User: The target is an LpdD-like chaperone-like domain-containing protein from Eubacteriales.

Target sequence: MKNFYIEEGEGKHKVFLWAVATGDGILVNILGGEKPHLGAVVVSLPRPGLADPSVTSCTTSVLPLPGHKDDEAARPVAELLAKVTGQPVSVAVGMHIHEAKKEDIDKLLHNTRVAADRLLKLLDIE

Starting nanobody, numbered sequentially: EVQLVESGGGVVQPGGSLRLSCVASRITDRVMVVAWYRQTPGNQRDWLATILGLNRARYADSVKGRFTVSRDNAKNTVYLQMNSLRPEDTALYYCRDVLGDYWGQGTLVTVSS

Here is the predicted structure of the unmutated complex.
């Protein structure tokens, strides 16, 4: 079992990613913005694609908490990690910026994706 | 945009071996999922093997036990080791970046006496 910690971005757009790789599943927490919290939990389960078995598809379940839209950030990460690693993935996410503009949301999503890509590179060393 | 170049094809006798290479020629910050396919004239491309992150690999039943896929991240290269080759393995072999859906141009393998 290995633990990983990644920071990406700066200021109110900074994201923090903490992951545990179990050997048969990856547990991920993503926090950030001005008010970190728990906004959504997503689980992605990999499976071979129906039309093309060379492709890994996902079955994804989303549990959003009331009043939060963090599932929009969590789902792409969970699916990316599951597709690349072939393992089940859970992502818990909580990022909030007060009166966020579209550019703030886009920066948080970008920083989240970069953190996920960095995690994948670190996992591949193992 | 990823560019892929296959190499290592050639003529080999039945029972022989070849190692194909797939080199990615652009810089990328992501781990690639790479699949190998082959194609004979008049037919669709057949999936052979996929290498995922964490060096996990999947194989089509037709090549399991004879073909092995591996990765060298330092060289940004994926290999397909083909052993115990048969005349029916004669085909044009392609690699594909599965997530980006980019294909190489192919390398020809001919298995004959």
């Amino acid at each position: 079992m290995k633990n990983f910690y990644i920071e990406e971005g700066e200021g109110k757009h900074k994201v923090f990613l903490w992951a545990v790789a179990t050997g048969d599943g990856i547990l991920v927490n993503i926090l950030g913005g001005e008010k970190p919290h728990l906004g959504a939990v997503v689980v992605s389960l990999p499976r071979p694609g129906l039309a093309d078995p060379s492709v890994t598809s996902c079955t994804t379940s989303v549990l959003p908490l009331p009043g939060h839209k963090d599932d929009e950030a969590a789902r792409p990460v969970a699916e990316l990690l599951a597709k690349v690693t072939g393992q089940p993935v859970s992502v818990a996410v909580g990022m909030h910026i007060h009166e966020a503009k579209k550019e703030d949301i886009d920066k948080l999503l970008h920083n989240t994706r970069v953190a996920a890509d960095r995690l994948l590179k670190l996992l591949d060393i193992e | 945009e990823v560019q892929l170049v296959e190499s290592g094809g050639g003529v080999v006798q039945p029972g022989g071996s070849l190692r194909l290479s797939c080199v990615a020629s652009r810089i990328t910050d992501r781990v690639m999922v790479v699949a190998w396919y082959r194609q004979t004239p008049g037919n669709q491309r057949d999936w052979l093997a996929t290498i995922l992150g964490l060096n996990r690999a999947r194989y089509a039943d037709s090549v399991k036990g004879r073909f092995t896929v591996s990765r060298d991240n330092a060289k940004n290269t994926v290999y397909l080791q083909m052993n115990s080759l048969r005349p029916e393995d004669t085909a044009l072999y392609y690699c594909r970046d599965v997530l980006g859906d980019y294909w190489g141009q192919g390398t020809l393998v001919t298995v004959s006496s």

Expert: All structures and binding outcomes here are computed by a model rather than measured.

User: What does L52->N do in the nanobody's CDR2?

Expert: Predicted affinity falls. The model cannot place the nanobody reliably with either residue, so no contact accounts for the drop.

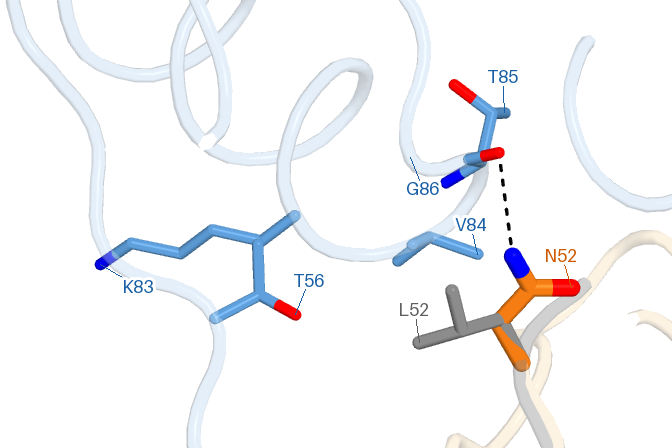
L52->N near target T56 and K83 to G86, with the old side chain gray, the new one orange and target residues blue. Dashes in these pictures mark polar contacts in a single prediction; only those that persist from model to model count as bonds in the text.

User: And D29->E in CDR1?

Expert: This candidate is less likely to bind, by the model. The swap lengthens the side chain and keeps its charge, but the binding mode stays uncertain.

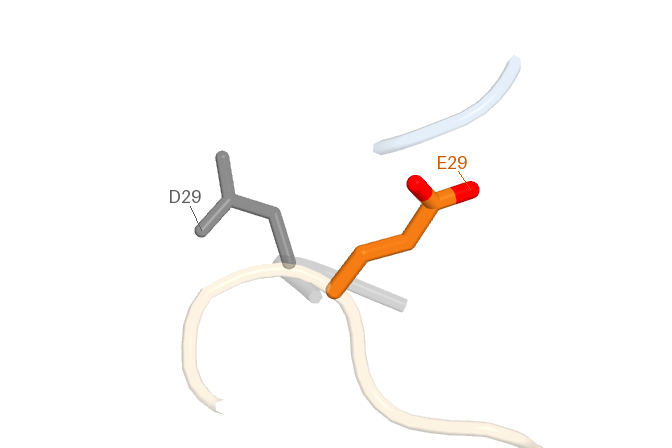
D29->E, with the old binder overlaid on the new pose and no target residue close enough to show.

User: What about G53->F in CDR2?

Expert: Computed binding is essentially unchanged. Adding an aromatic ring does not settle how the nanobody docks.

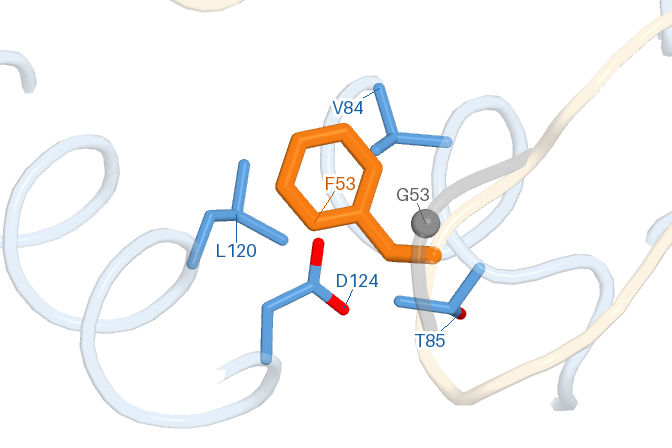
G53->F near target V84, T85, L120 and D124.

User: How does L54->H fare next door?

Expert: It is expected to reduce affinity. Histidine is more polar than leucine, but without a dependable complex the cause is unclear.

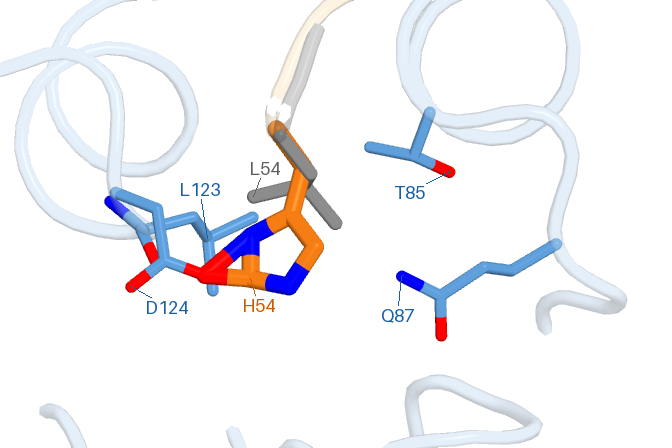
L54->H near target T85, Q87, L123 and D124.

User: What happens with V31->S in CDR1?

Expert: Computed binding goes down. A nonpolar branch gives way to a small hydroxyl, again with no trustworthy contacts to compare.

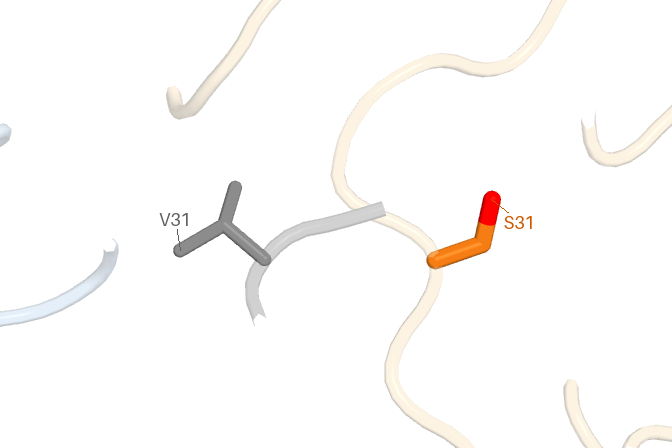
V31->S, with the old binder overlaid on the new pose and no target residue within drawing range.

User: Suppose CDR2 takes L54->R, R56->G and R58->K together.

Expert: That candidate is expected to be a weaker binder. Its placement is unresolved and no swap can be singled out. The starting nanobody remains the parent sequence.

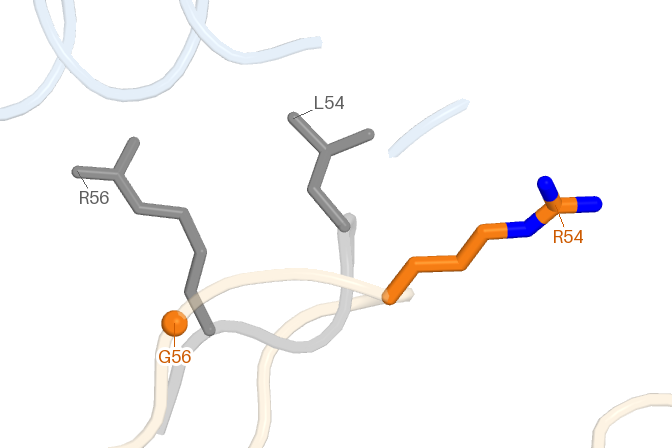
L54->R and R56->G, with the old binder overlaid on the new pose and no target residue near enough to draw.

User: What does V31->P do?

Expert: Predicted affinity rises, and a credible complex emerges. The binder's P31 rests against target V84, L120 and D124, all in helices. Proline restricts the backbone, so it may hold CDR1 in a shape that suits this partly nonpolar patch. This becomes the parent sequence.

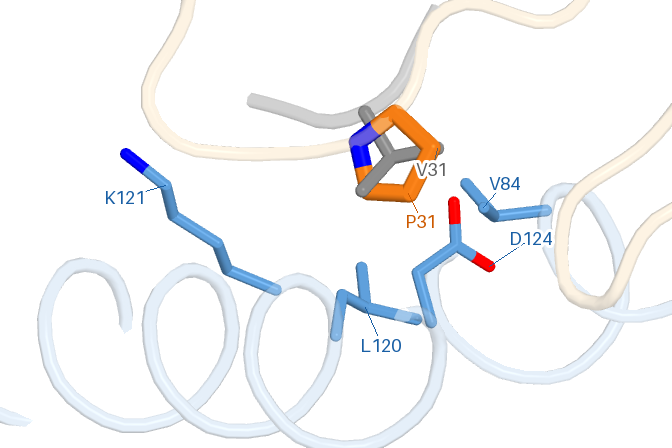
V31->P near target V84, L120, K121 and D124.

User: And T50->I in CDR2?

Expert: Computed binding holds about level. Threonine's hydrogen bond to the backbone of target S54 gives way to isoleucine packing on that residue. Binder Y37 gains a hydrogen bond to target D52, while P31 loses target V84. The changes appear to cancel, and T50 stays.

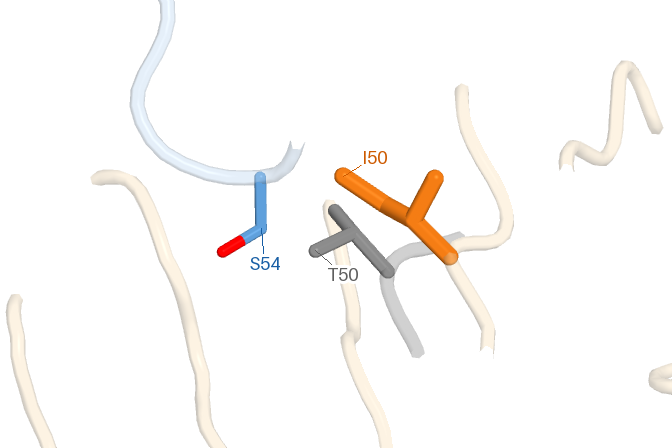
T50->I beside target S54.

User: What about L54->R by itself?

Expert: The candidate is much less likely to bind, by the model. Binder L54 lies against target L123, with its backbone hydrogen-bonded to target D124. With arginine there is no reliable docking, perhaps because this arrangement depends on the leucine's nonpolar contact. L54 stays.

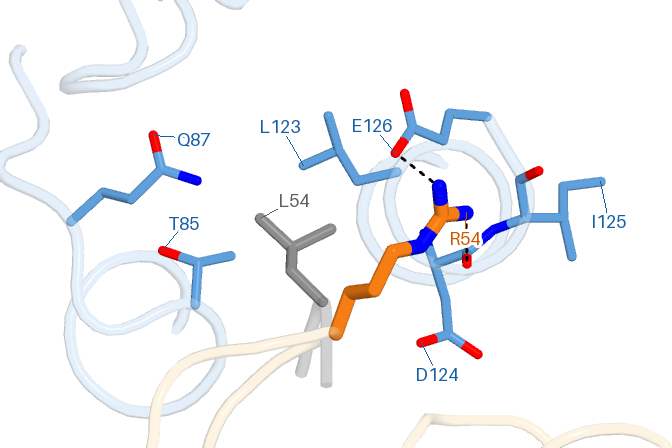
L54->R near target T85, Q87 and L123 to E126.

User: How do G53->I, N55->R and R58->W fare together in CDR2?

Expert: Predicted affinity rises sharply. Binder I53 keeps glycine's backbone hydrogen bond with target V84 and adds packing on V84, T85 and D124. Binder W58 replaces arginine's hydrogen bonds to the backbone of target P53 and S54 with contacts on P46, R47, P48 and T56, including a hydrogen bond to T56. Binder R55 only grazes target E126, where asparagine has no lasting contact.

The added packing probably helps, since prolines offer a good surface for an indole ring, but no swap is isolated. All three enter the parent sequence.

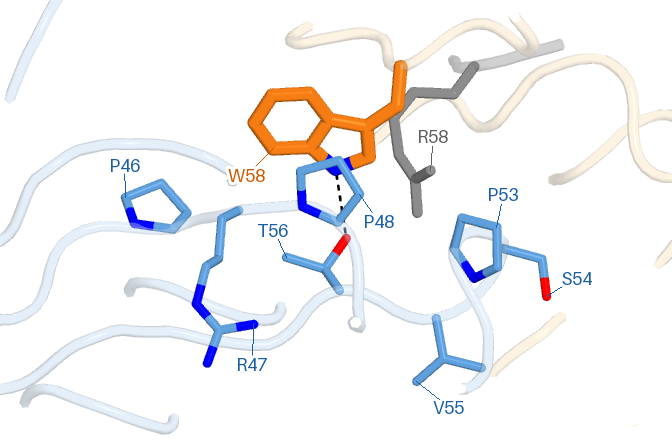
R58->W near target P46 to P48 and P53 to T56.

User: What about L52->Y, L54->R and R56->N?

Expert: The combination is expected to enhance affinity. Binder Y52 keeps leucine's packing on target T85 and G86 and adds a hydrogen bond to T56. Binder R54 trades leucine's contacts on target T85, Q87 and L123 for a salt bridge with E126 and hydrogen bonds to Q87 and the T22 backbone. Binder N56 gives up arginine's salt bridge with target D24 and its G86 contacts, bonding to the T85 backbone instead.

Since L54->R alone sharply lowers predicted affinity in an earlier parent, arginine here seems to depend on its neighbors. All three swaps carry forward.

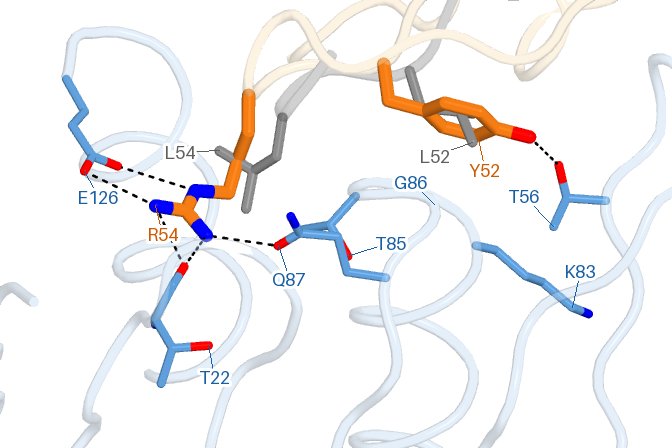
L54->R and L52->Y near target T22, T56, T85, G86, Q87 and E126.

User: What follows from I53->S, N56->S and W58->D?

Expert: Computed binding goes down steeply, and the model no longer settles on a complex. Serine and aspartate lack the nonpolar bulk that I53 brings to target V84 and T85, and W58 to target P46 through P48. That is a plausible cause, though N56's hydrogen bond may matter too. The parent sequence stands.

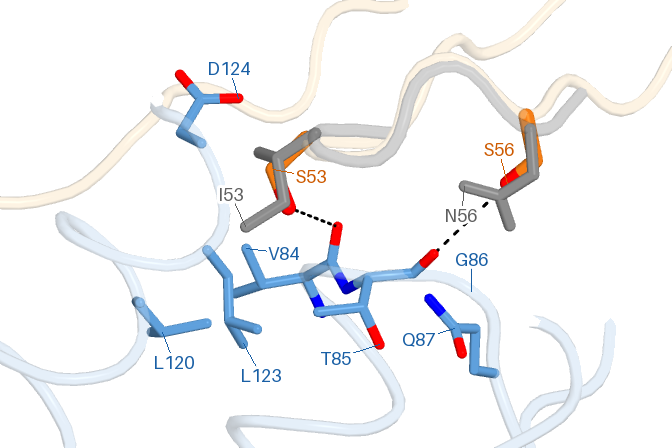
I53->S and N56->S near target V84 to Q87, L120, L123 and D124.

User: And V98->A in CDR3?

Expert: Predicted affinity hardly moves. Both side chains touch target S54, so valine's extra bulk seems dispensable. The swap is not kept.

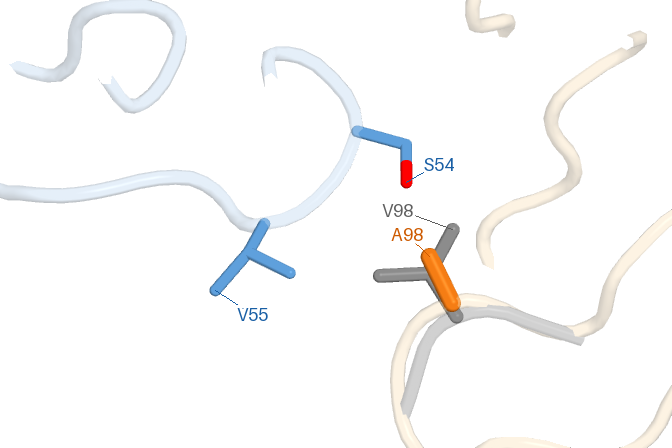
V98->A beside target S54 and V55.

User: What does D29->W do?

Expert: This candidate is expected to be a stronger binder. Aspartate only brushes target K121, whereas tryptophan lies across L120, K121 and D124 and hydrogen-bonds to D124. Binder P31 loses L120 and D124, while binder R55 and N73 pick up contacts with D124. The broad ring probably covers this helix better, and removing a negative charge near D124 may help. W29 joins the parent sequence.

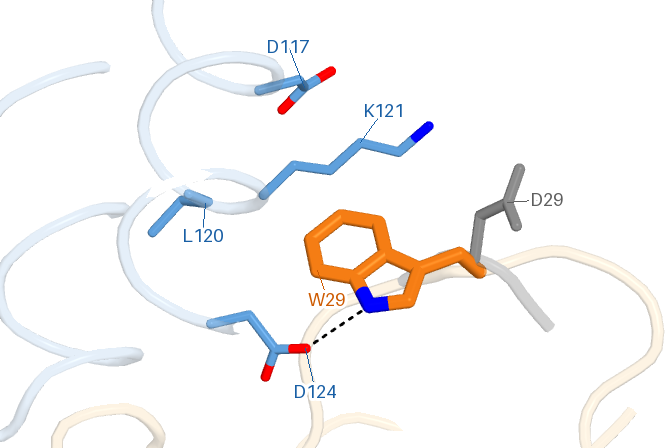
D29->W near target D117, L120, K121 and D124.

User: How about P31->F?

Expert: Predicted affinity falls sharply. Proline sits on target V84, but phenylalanine only skims D124, and binder W29 loses its packing on L120 and K121 and its hydrogen bond. New salt bridges from binder R30 and R71 to target D124 do not compensate. CDR1 seems to rearrange without its compact, rigid proline, so P31 stays.

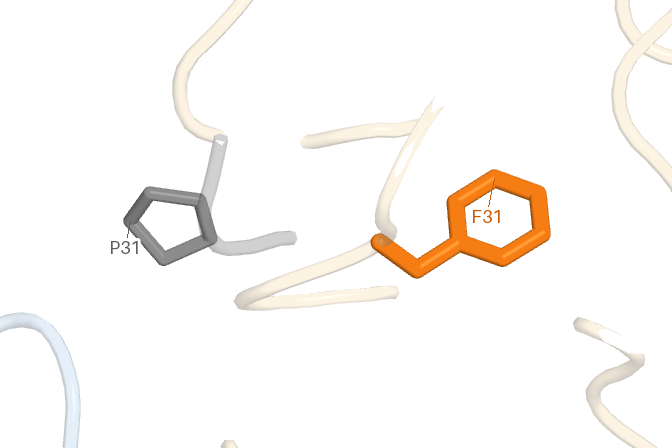
P31->F, with the old binder overlaid on the new pose and no target residue close enough to show.

User: What if P31->F comes with R55->K in CDR2 and R96->S in CDR3?

Expert: The model rates this candidate far less likely to bind and cannot place it reliably. In the parent sequence, R55 hydrogen-bonds to the backbone of target L123 and D124, while R96 forms a salt bridge with target D52 and a hydrogen bond to target S54. Losing these could hurt, but P31->F alone causes a large drop, so the other swaps' cost is unknown. None is kept.

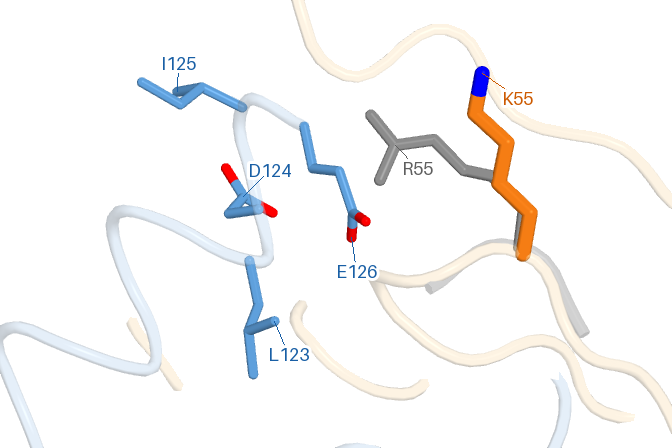
R55->K near target L123 to E126, with the variant overlaid on the earlier design's pose.

User: And L99->R in CDR3?

Expert: Computed binding stays about the same. Arginine makes fuller contact with target V84 than leucine's glancing touch, but gains no salt bridge or hydrogen bond to the target. L99 remains.

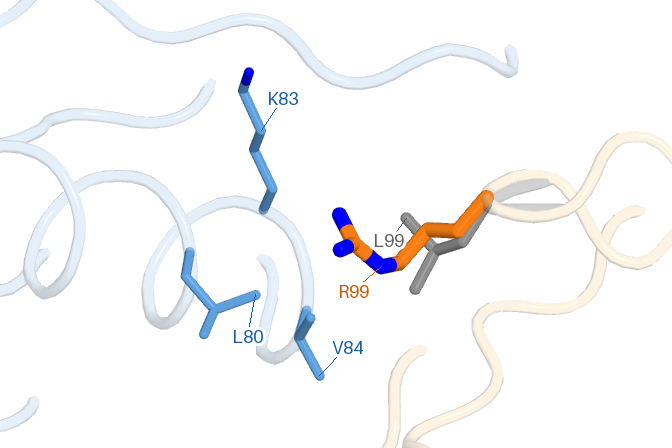
L99->R near target L80, K83 and V84.

User: What happens with Y52->P?

Expert: It is expected to reduce affinity greatly. Tyrosine hydrogen-bonds to target T56 and covers V84, T85 and G86, while proline reaches only G86. Binder R54 also loses its salt bridge with target E126, and binder Y37 its contacts with target D52 and S54, despite new hydrogen bonds elsewhere. Proline probably both removes surface and distorts CDR2. Y52 stays.

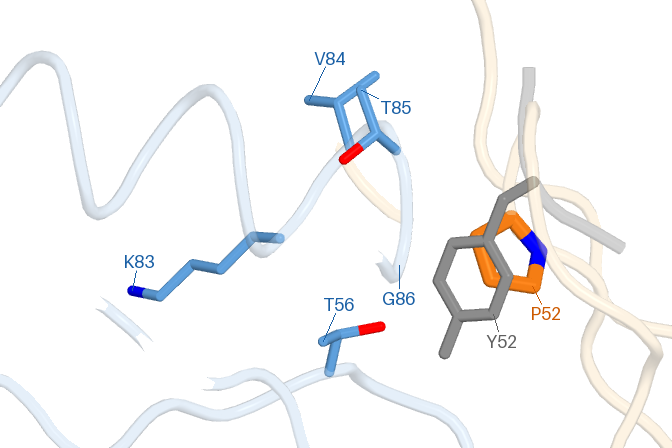
Y52->P near target T56 and K83 to G86.

User: What about Y52->N, R54->K and R55->E?

Expert: This candidate is expected to be a much weaker binder, with no dependable docking. Asparagine lacks tyrosine's ring, lysine offers fewer hydrogen bonds than arginine, and glutamate brings negative charge toward target D124 and E126. Any of these could contribute, and the parent sequence is retained.

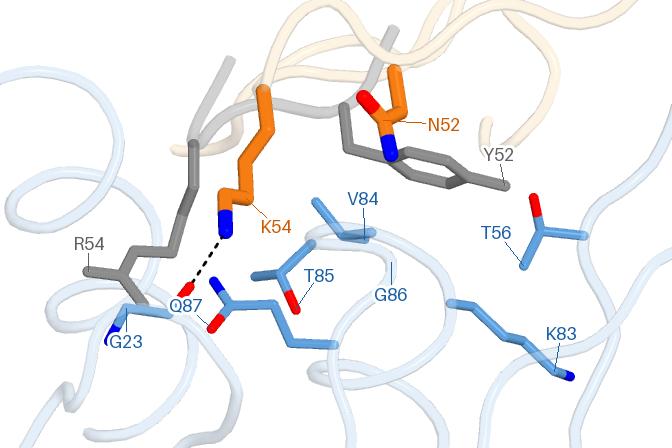
R54->K and Y52->N near target G23, T56 and K83 to Q87.

User: Which design is best overall, and what does this target want?

Expert: The best carries D29->W, V31->P, L52->Y, G53->I, L54->R, N55->R, R56->N and R58->W. Its predicted affinity is far above the start's, and its interface is modelled with confidence.

Final sequence: EVQLVESGGGVVQPGGSLRLSCVASRITWRPMVVAWYRQTPGNQRDWLATIYIRRNAWYADSVKGRFTVSRDNAKNTVYLQMNSLRPEDTALYYCRDVLGDYWGQGTLVTVSS

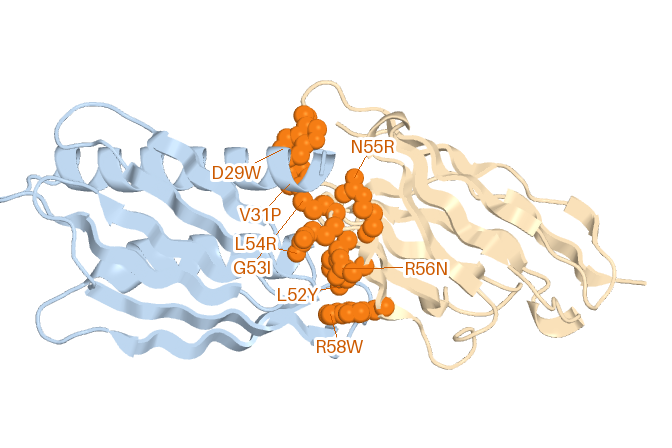
The whole final complex, with the target pale blue, the binder pale orange and side chains that differ from the start as orange spheres.

The predictions favor nonpolar coverage of the target's helices around V84, T85 and L120, with a broad aromatic at binder position 29, proline at 31 and a branched side chain at 53. Tyrosine at 52 spans target T56 and V84 to G86, while tryptophan at 58 covers target P46 to P48.

Polar contacts surround that packing. Binder R54 reaches target T22, Q87 and E126, R55 and N56 bond to target backbone, and N73 bonds to target D124. Binder Y37 and R96 hold the target's D52 to S54 loop. Support for individual residues at 53 to 56 and 58 comes only from combined swaps, and binder positions 50, 98 and 99 tolerate the changes tried.

The predictions argue against serine or phenylalanine at binder position 31, asparagine or proline at 52, and arginine at 54 without the accompanying CDR2 changes. Less conclusively, they disfavor small polar residues at 53 and 58 and negative charge at 55.